# Fitting a Minibinder to a Phage Integrase N-Terminal Domain

The target was a bacterial phage integrase N-terminal SAM-like domain-containing protein.

Target sequence: MYGKKLFEQVKDKIRVKHYSINTEKTYAHWIYHYVLFHNKKHPKDMGKPEIEAFLTSLAKQSMAATTQNQALNAIMFLYNDILGISMKEANRNHTERR

Starting binder sequence: MSEEEKEKDRAFNEGIGILLLIILWSLEEEAEENPDPELKKEAEELYEELDEILDEFSTEMTYEEVVDFFEKNKEVLEKVFKFLEKVN

All structures and binding effects described here were computed, and only experiments could confirm them.

## 1. E14M and D55E

The first step combined E14M in the binder's first helix with D55E in its second, and was predicted to impair binding. Neither the starting design nor the variant settled into a reliable pose, so no contacts could explain the difference. The starting design remained the parent, the design on which the next step was built.

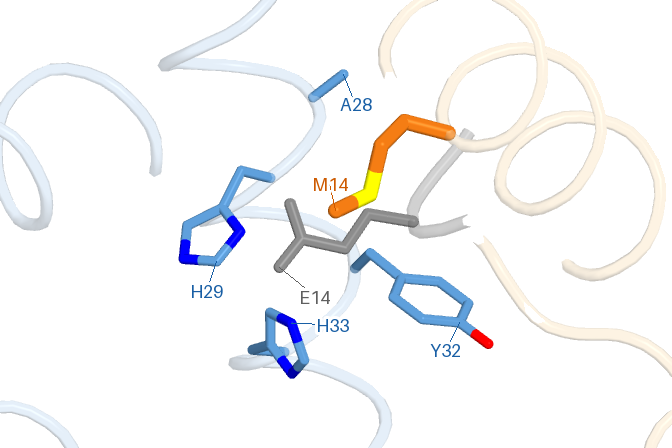
E14M is shown near target A28, H29, Y32 and H33, with the old side chain gray, the new one orange and target residues blue. These views use one predicted model apiece and draw its polar contacts as dashes; the text counts only contacts that most of the models share.

## 2. E14Y and E29D

With E14Y and E29D, both in the first helix, predicted affinity was higher. A well-defined pose emerged. Binder Y14 lay against target A28, H29 and Y32 and hydrogen-bonded to H29 and H33, while binder D29 formed a hydrogen bond to target H42 and a salt bridge to K44. Tyrosine offers both a broad ring and a polar tip, which plausibly suited this aromatic patch. Either mutation could have driven the gain, and both were kept.

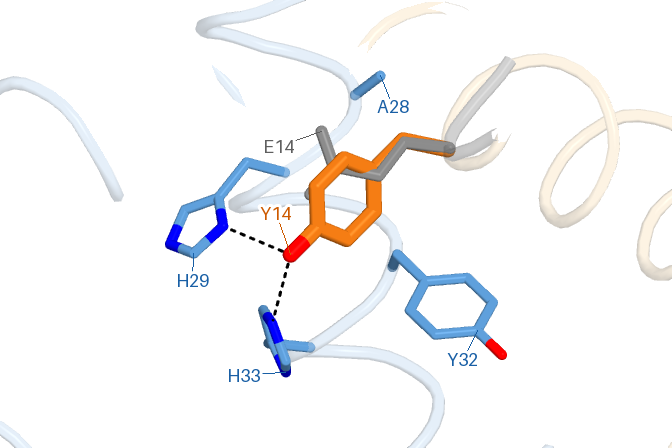
E14Y is shown with target A28, H29, Y32 and H33, the old binder laid onto the new pose.

## 3. D51N

D51N, in the second helix, left predicted binding essentially unchanged. The salt bridge to target K40 became a hydrogen bond, and binder V67, K74 and E78 lost contact with target K4 and Y2. A neutral polar partner apparently served K40 about as well here. The parent was retained.

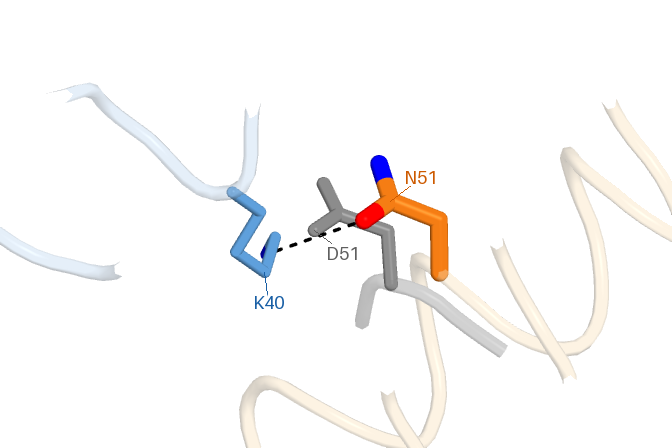
D51N is shown beside target K40.

## 4. I18L and D29S

Pairing I18L with D29S was expected to hurt. In the parent, binder I18 rested on target A28 and I31, and D29 engaged H42 and K44; the variant had no dependable pose. Serine cannot form a salt bridge, and leucine branches farther from the backbone than isoleucine, so either could have been responsible. Both were dropped.

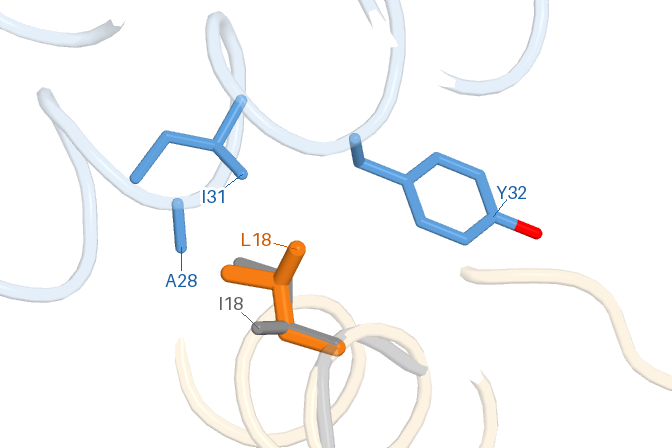
I18L is shown with target A28, I31 and Y32, the variant laid onto the earlier design's pose.

## 5. G15S and I22L

G15S and I22L, both in the first helix, were computed to be favorable together. Binder G15 had only grazed target I14 and A28, whereas serine hydrogen-bonded to target H18. Binder L22 kept the contact with target I82 but gave up L83, and binder F12, I16 and L19 lost packing against target F7 and V10. Replacing flexible glycine may have steadied the helix, though the contacts alone did not clearly explain the gain. This variant became the parent.

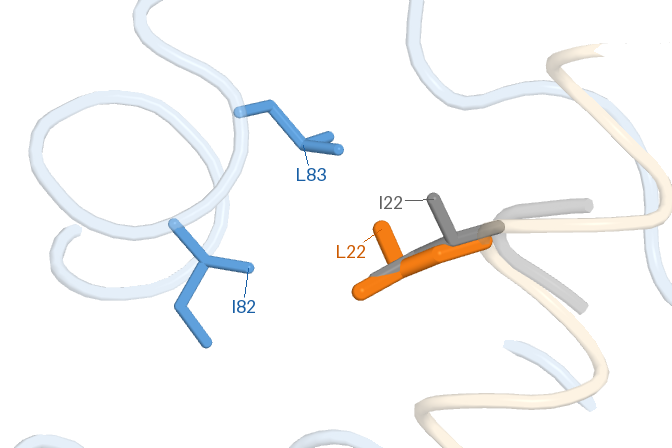
I22L is shown with target I82 and L83.

## 6. D29Y and F70K

Predicted affinity was far lower after D29Y and the third-helix mutation F70K. No reliable pose remained. The pair removed the carboxylate serving target H42 and K44, and put a charge where binder F70 had covered the hydrophobic target residues F7 and V10. Either change could have been costly, and neither was kept.

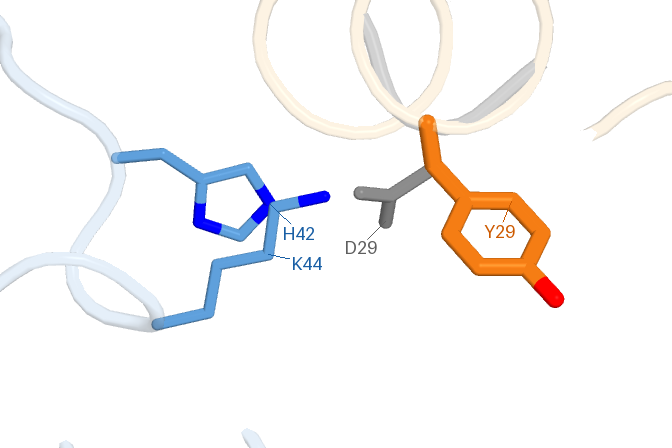
D29Y is shown with target H42 and K44, the variant laid onto the earlier design's pose.

## 7. W25F, T59P and F81L

W25F in the first helix, T59P in a loop and F81L in the third helix were together predicted to improve binding. Binder W25 had contacted target V35, H42 and P43 and hydrogen-bonded to the K40 backbone. Phenylalanine lost that bond but added packing against K40 and K41, suggesting that the smaller ring nestled well into this target loop.

Binder P59, like threonine before it, touched target Y32, while L81 traded target L6 and V10 for K13. Binder L21 also gained contact with target L36, and binder E78 with L6. All three mutations were carried forward, their separate contributions unknown.

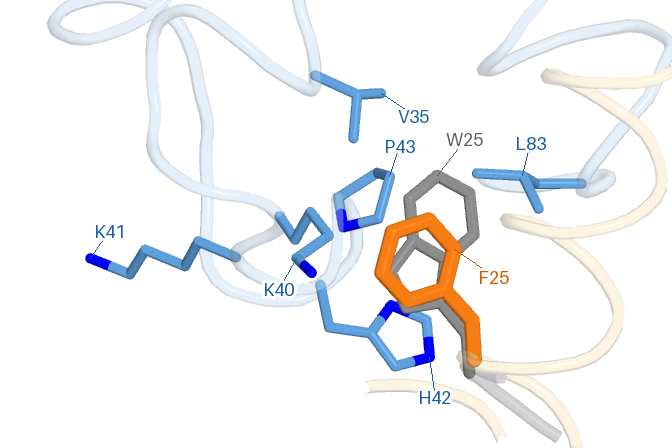
W25F is shown with target V35, K40, K41, H42, P43 and L83.

## 8. L24A and E28L

The first-helix pair L24A and E28L was computed to be unfavorable. Binder L24 had brushed target K40, which alanine no longer steadily reached. Binder L28 still lay against target H42 and removed a negative charge near target D45, but any relief of repulsion brought no net benefit. The parent stood.

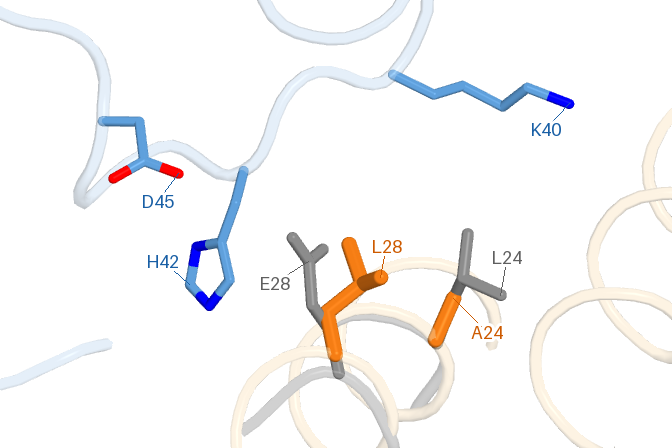
E28L and L24A are shown with target K40, H42 and D45.

## 9. F25M and F57L

F25M with the loop mutation F57L was expected to hurt severely. The variant lacked a well-defined pose. Binder F25 had been seated against target V35 and K40 through P43, while F57 only skimmed target Y32. Flexible methionine may have been a poor substitute for a flat ring, although F57L could also have disturbed the binder's own fold. Both were discarded.

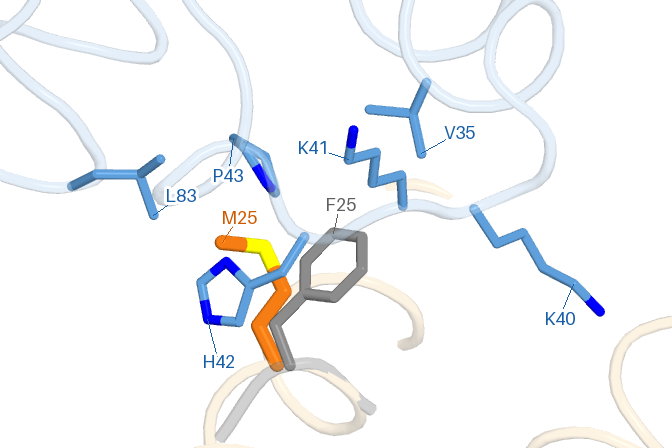
F25M is shown with target V35, K40, K41, H42, P43 and L83, the variant laid onto the earlier design's pose.

## 10. L77D

On its own, L77D in the third helix lowered predicted affinity. Aspartate still touched target L6, as leucine had, but neighboring binder E78 no longer did. Holding a carboxylate against a hydrophobic side chain probably cost hydration without supplying a polar partner. L77 was retained.

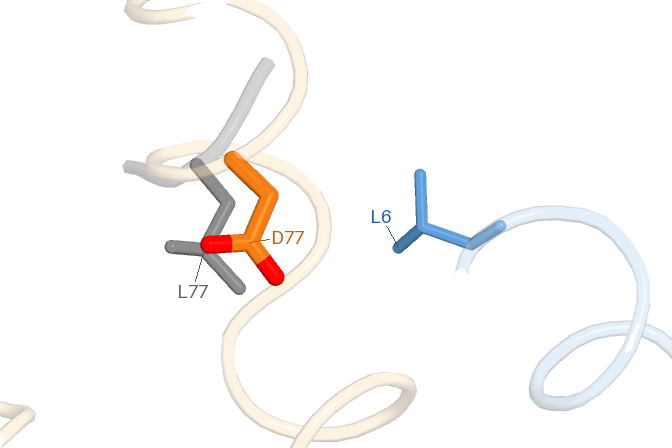
L77D is shown beside target L6.

## 11. A11I, Y14D and E71K

A11I, Y14D and E71K were predicted to impair binding greatly. Binder I11 met target K25 as alanine had, but D14 held only H29, abandoning A28, Y32 and H33. Binder K71 lost the glutamate's contact with target G3. The pose shifted, separating binder F12, F70 and E78 from target K11, V10 and L6, respectively. Loss of the tyrosine ring was a plausible but unisolated cause, and the parent was kept.

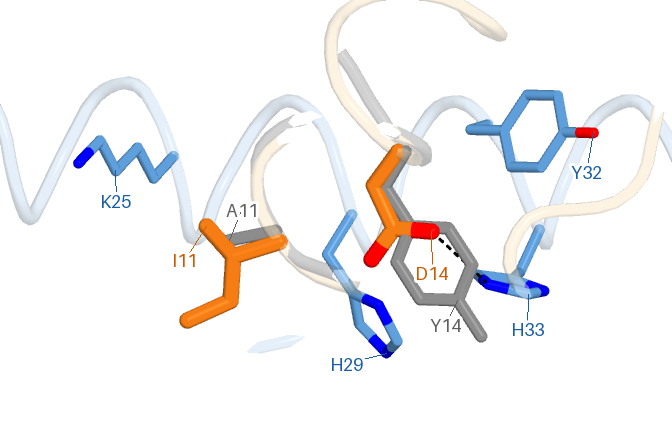
Y14D and A11I are shown with target K25, H29, Y32 and H33, the old binder laid onto the new pose.

## 12. E28V

E28V alone was computed to be unfavorable. Valine kept the contact with target H42 and removed the like charge near D45, while binder E78 lost target L6. The contacts offered no clear explanation. As in step 8, a hydrophobic replacement brought no gain, perhaps because glutamate suited the wider surroundings, which included target K44. E28 stayed.

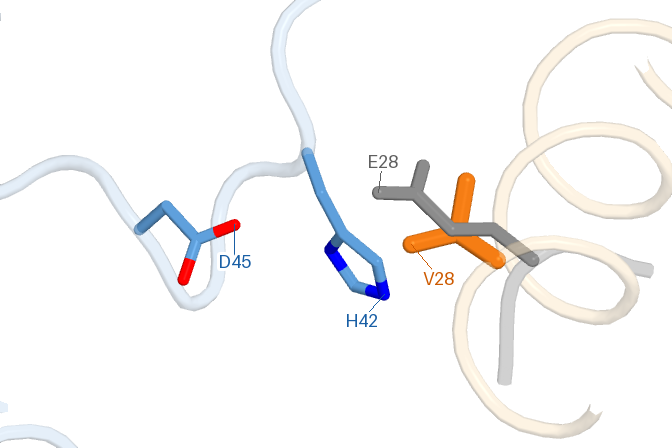
E28V is shown with target H42 and D45.

## 13. Y14Q and E85D

With Y14Q and the third-helix mutation E85D, predicted affinity fell sharply. Binder Q14 touched only target A28, losing H29, Y32 and H33, and binder F12 left target K11. D85 gained a salt bridge to target K13 where glutamate had made no lasting contact, but this apparently could not offset the missing ring. Neither mutation was adopted.

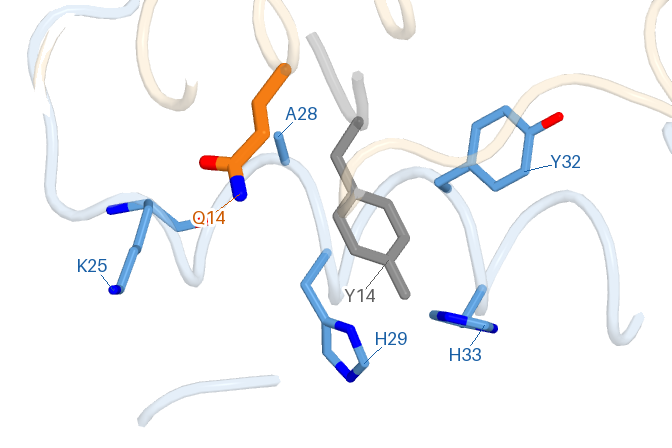
Y14Q is shown with target K25, A28, H29, Y32 and H33.

## 14. Y14H and F70Y

Two aromatic exchanges, Y14H and F70Y, were expected to hurt. Binder H14 preserved much of the tyrosine's role, packing against target A28, H29 and Y32 and hydrogen-bonding to H29 and H33. Binder Y70, however, lost the phenylalanine's hold on target L6, F7 and V10. The pose moved, with binder F12 leaving target K11, and L77 and E78 leaving L6. This suggested, without proving, that a hydroxyl was unwelcome on the hydrophobic patch. The parent remained.

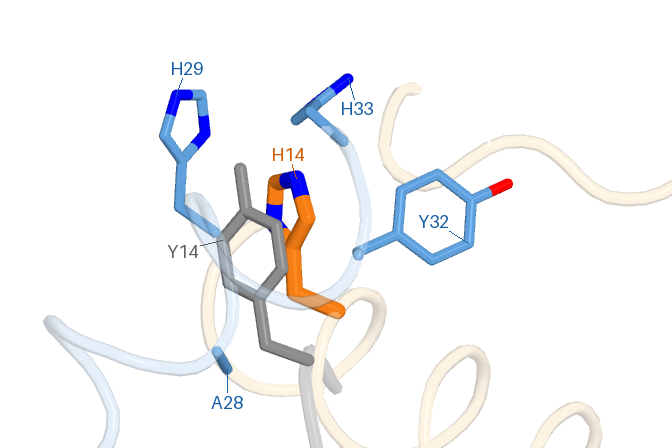
Y14H is shown with target A28, H29, Y32 and H33.

## 15. D29L and E78I

D29L together with E78I was computed to be strongly unfavorable. Leucine could not reproduce the polar bonds to target H42 and K44, and isoleucine replaced a glutamate that had touched target L6. As in steps 4 and 6, replacing D29 coincided with loss of a reliable pose, though always alongside another mutation. Both changes were rejected.

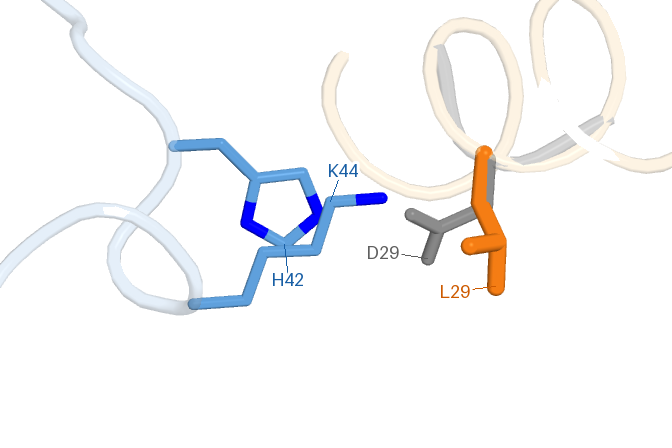
D29L is shown with target H42 and K44, the variant laid onto the earlier design's pose.

## 16. S15K and L22Y

S15K and L22Y made no appreciable difference to predicted affinity. Binder S15 by now only grazed target I14, I21 and A28, whereas lysine lay against I14 and hydrogen-bonded to target N22. Binder Y22 contacted target H18 instead of I82, and binder E78 lost target L6. Gains and losses may have balanced, and the parent was unchanged.

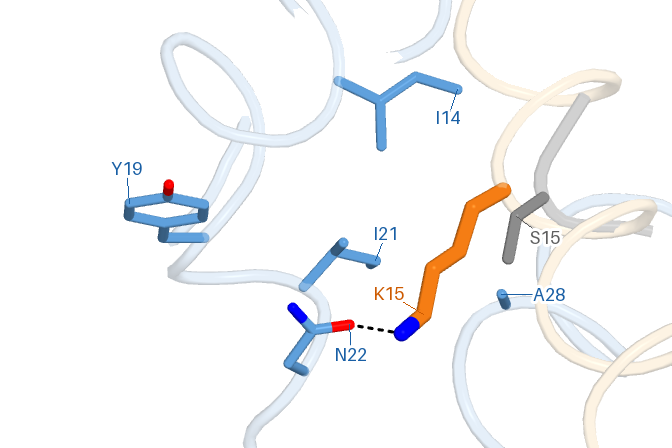
S15K is shown with target I14, Y19, I21, N22 and A28.

## 17. I18V

The single mutation I18V was predicted to improve binding. Valine contacted target A28, I31 and Y32 just as isoleucine had, so the contacts did not explain the gain. One methylene smaller but still β-branched, it may have fitted a tight space more easily, which would also be consistent with the leucine variant in step 4. V18 was kept.

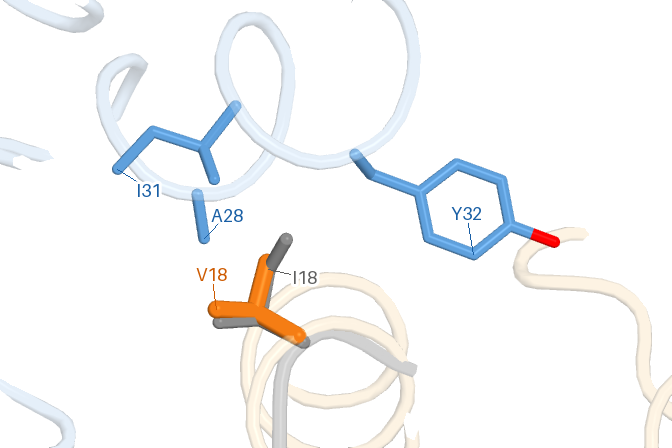
I18V is shown with target A28, I31 and Y32.

## The resulting design

Step 17 gave the best design, with a confidently modelled interface and far better predicted binding than the start. It carried E14Y, G15S, I18V, I22L, W25F, E29D, T59P and F81L.

Final binder sequence: MSEEEKEKDRAFNYSIGVLLLLILFSLEDEAEENPDPELKKEAEELYEELDEILDEFSPEMTYEEVVDFFEKNKEVLEKVLKFLEKVN

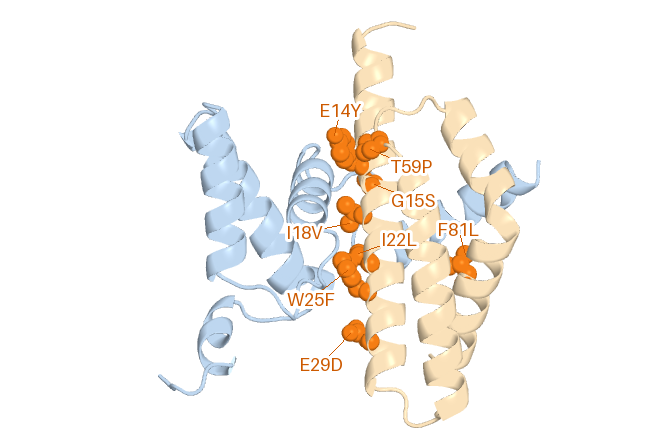
The final complex is shown with the target pale blue, the binder pale orange and the side chains that differ from the start as orange spheres.

## What the target wants

The predictions favored a binder whose first helix carried most of the interface: tyrosine at position 14 against target A28, H29, Y32 and H33, compact valine at 18 against A28, I31 and Y32, and phenylalanine at 25 against V35 and the K40–P43 loop. In the third helix, they favored hydrophobic F70 and L77 over the target's L6, F7 and V10 patch.

Acidic binder residues met the target's lysines: D29, E32 and E33 at K44, D51 and D55 at K40, and E85 at K13. Among these, D29 appeared especially worth keeping, whereas position 51 tolerated asparagine.

The predictions argued against a charge at binder position 77 and against replacing E28 with a hydrophobic residue merely to avoid target D45. Less certainly, because these mutations came in combinations, they also disfavored losing the rings at 14 and 25, removing the carboxylate at 29, or adding polarity at 70.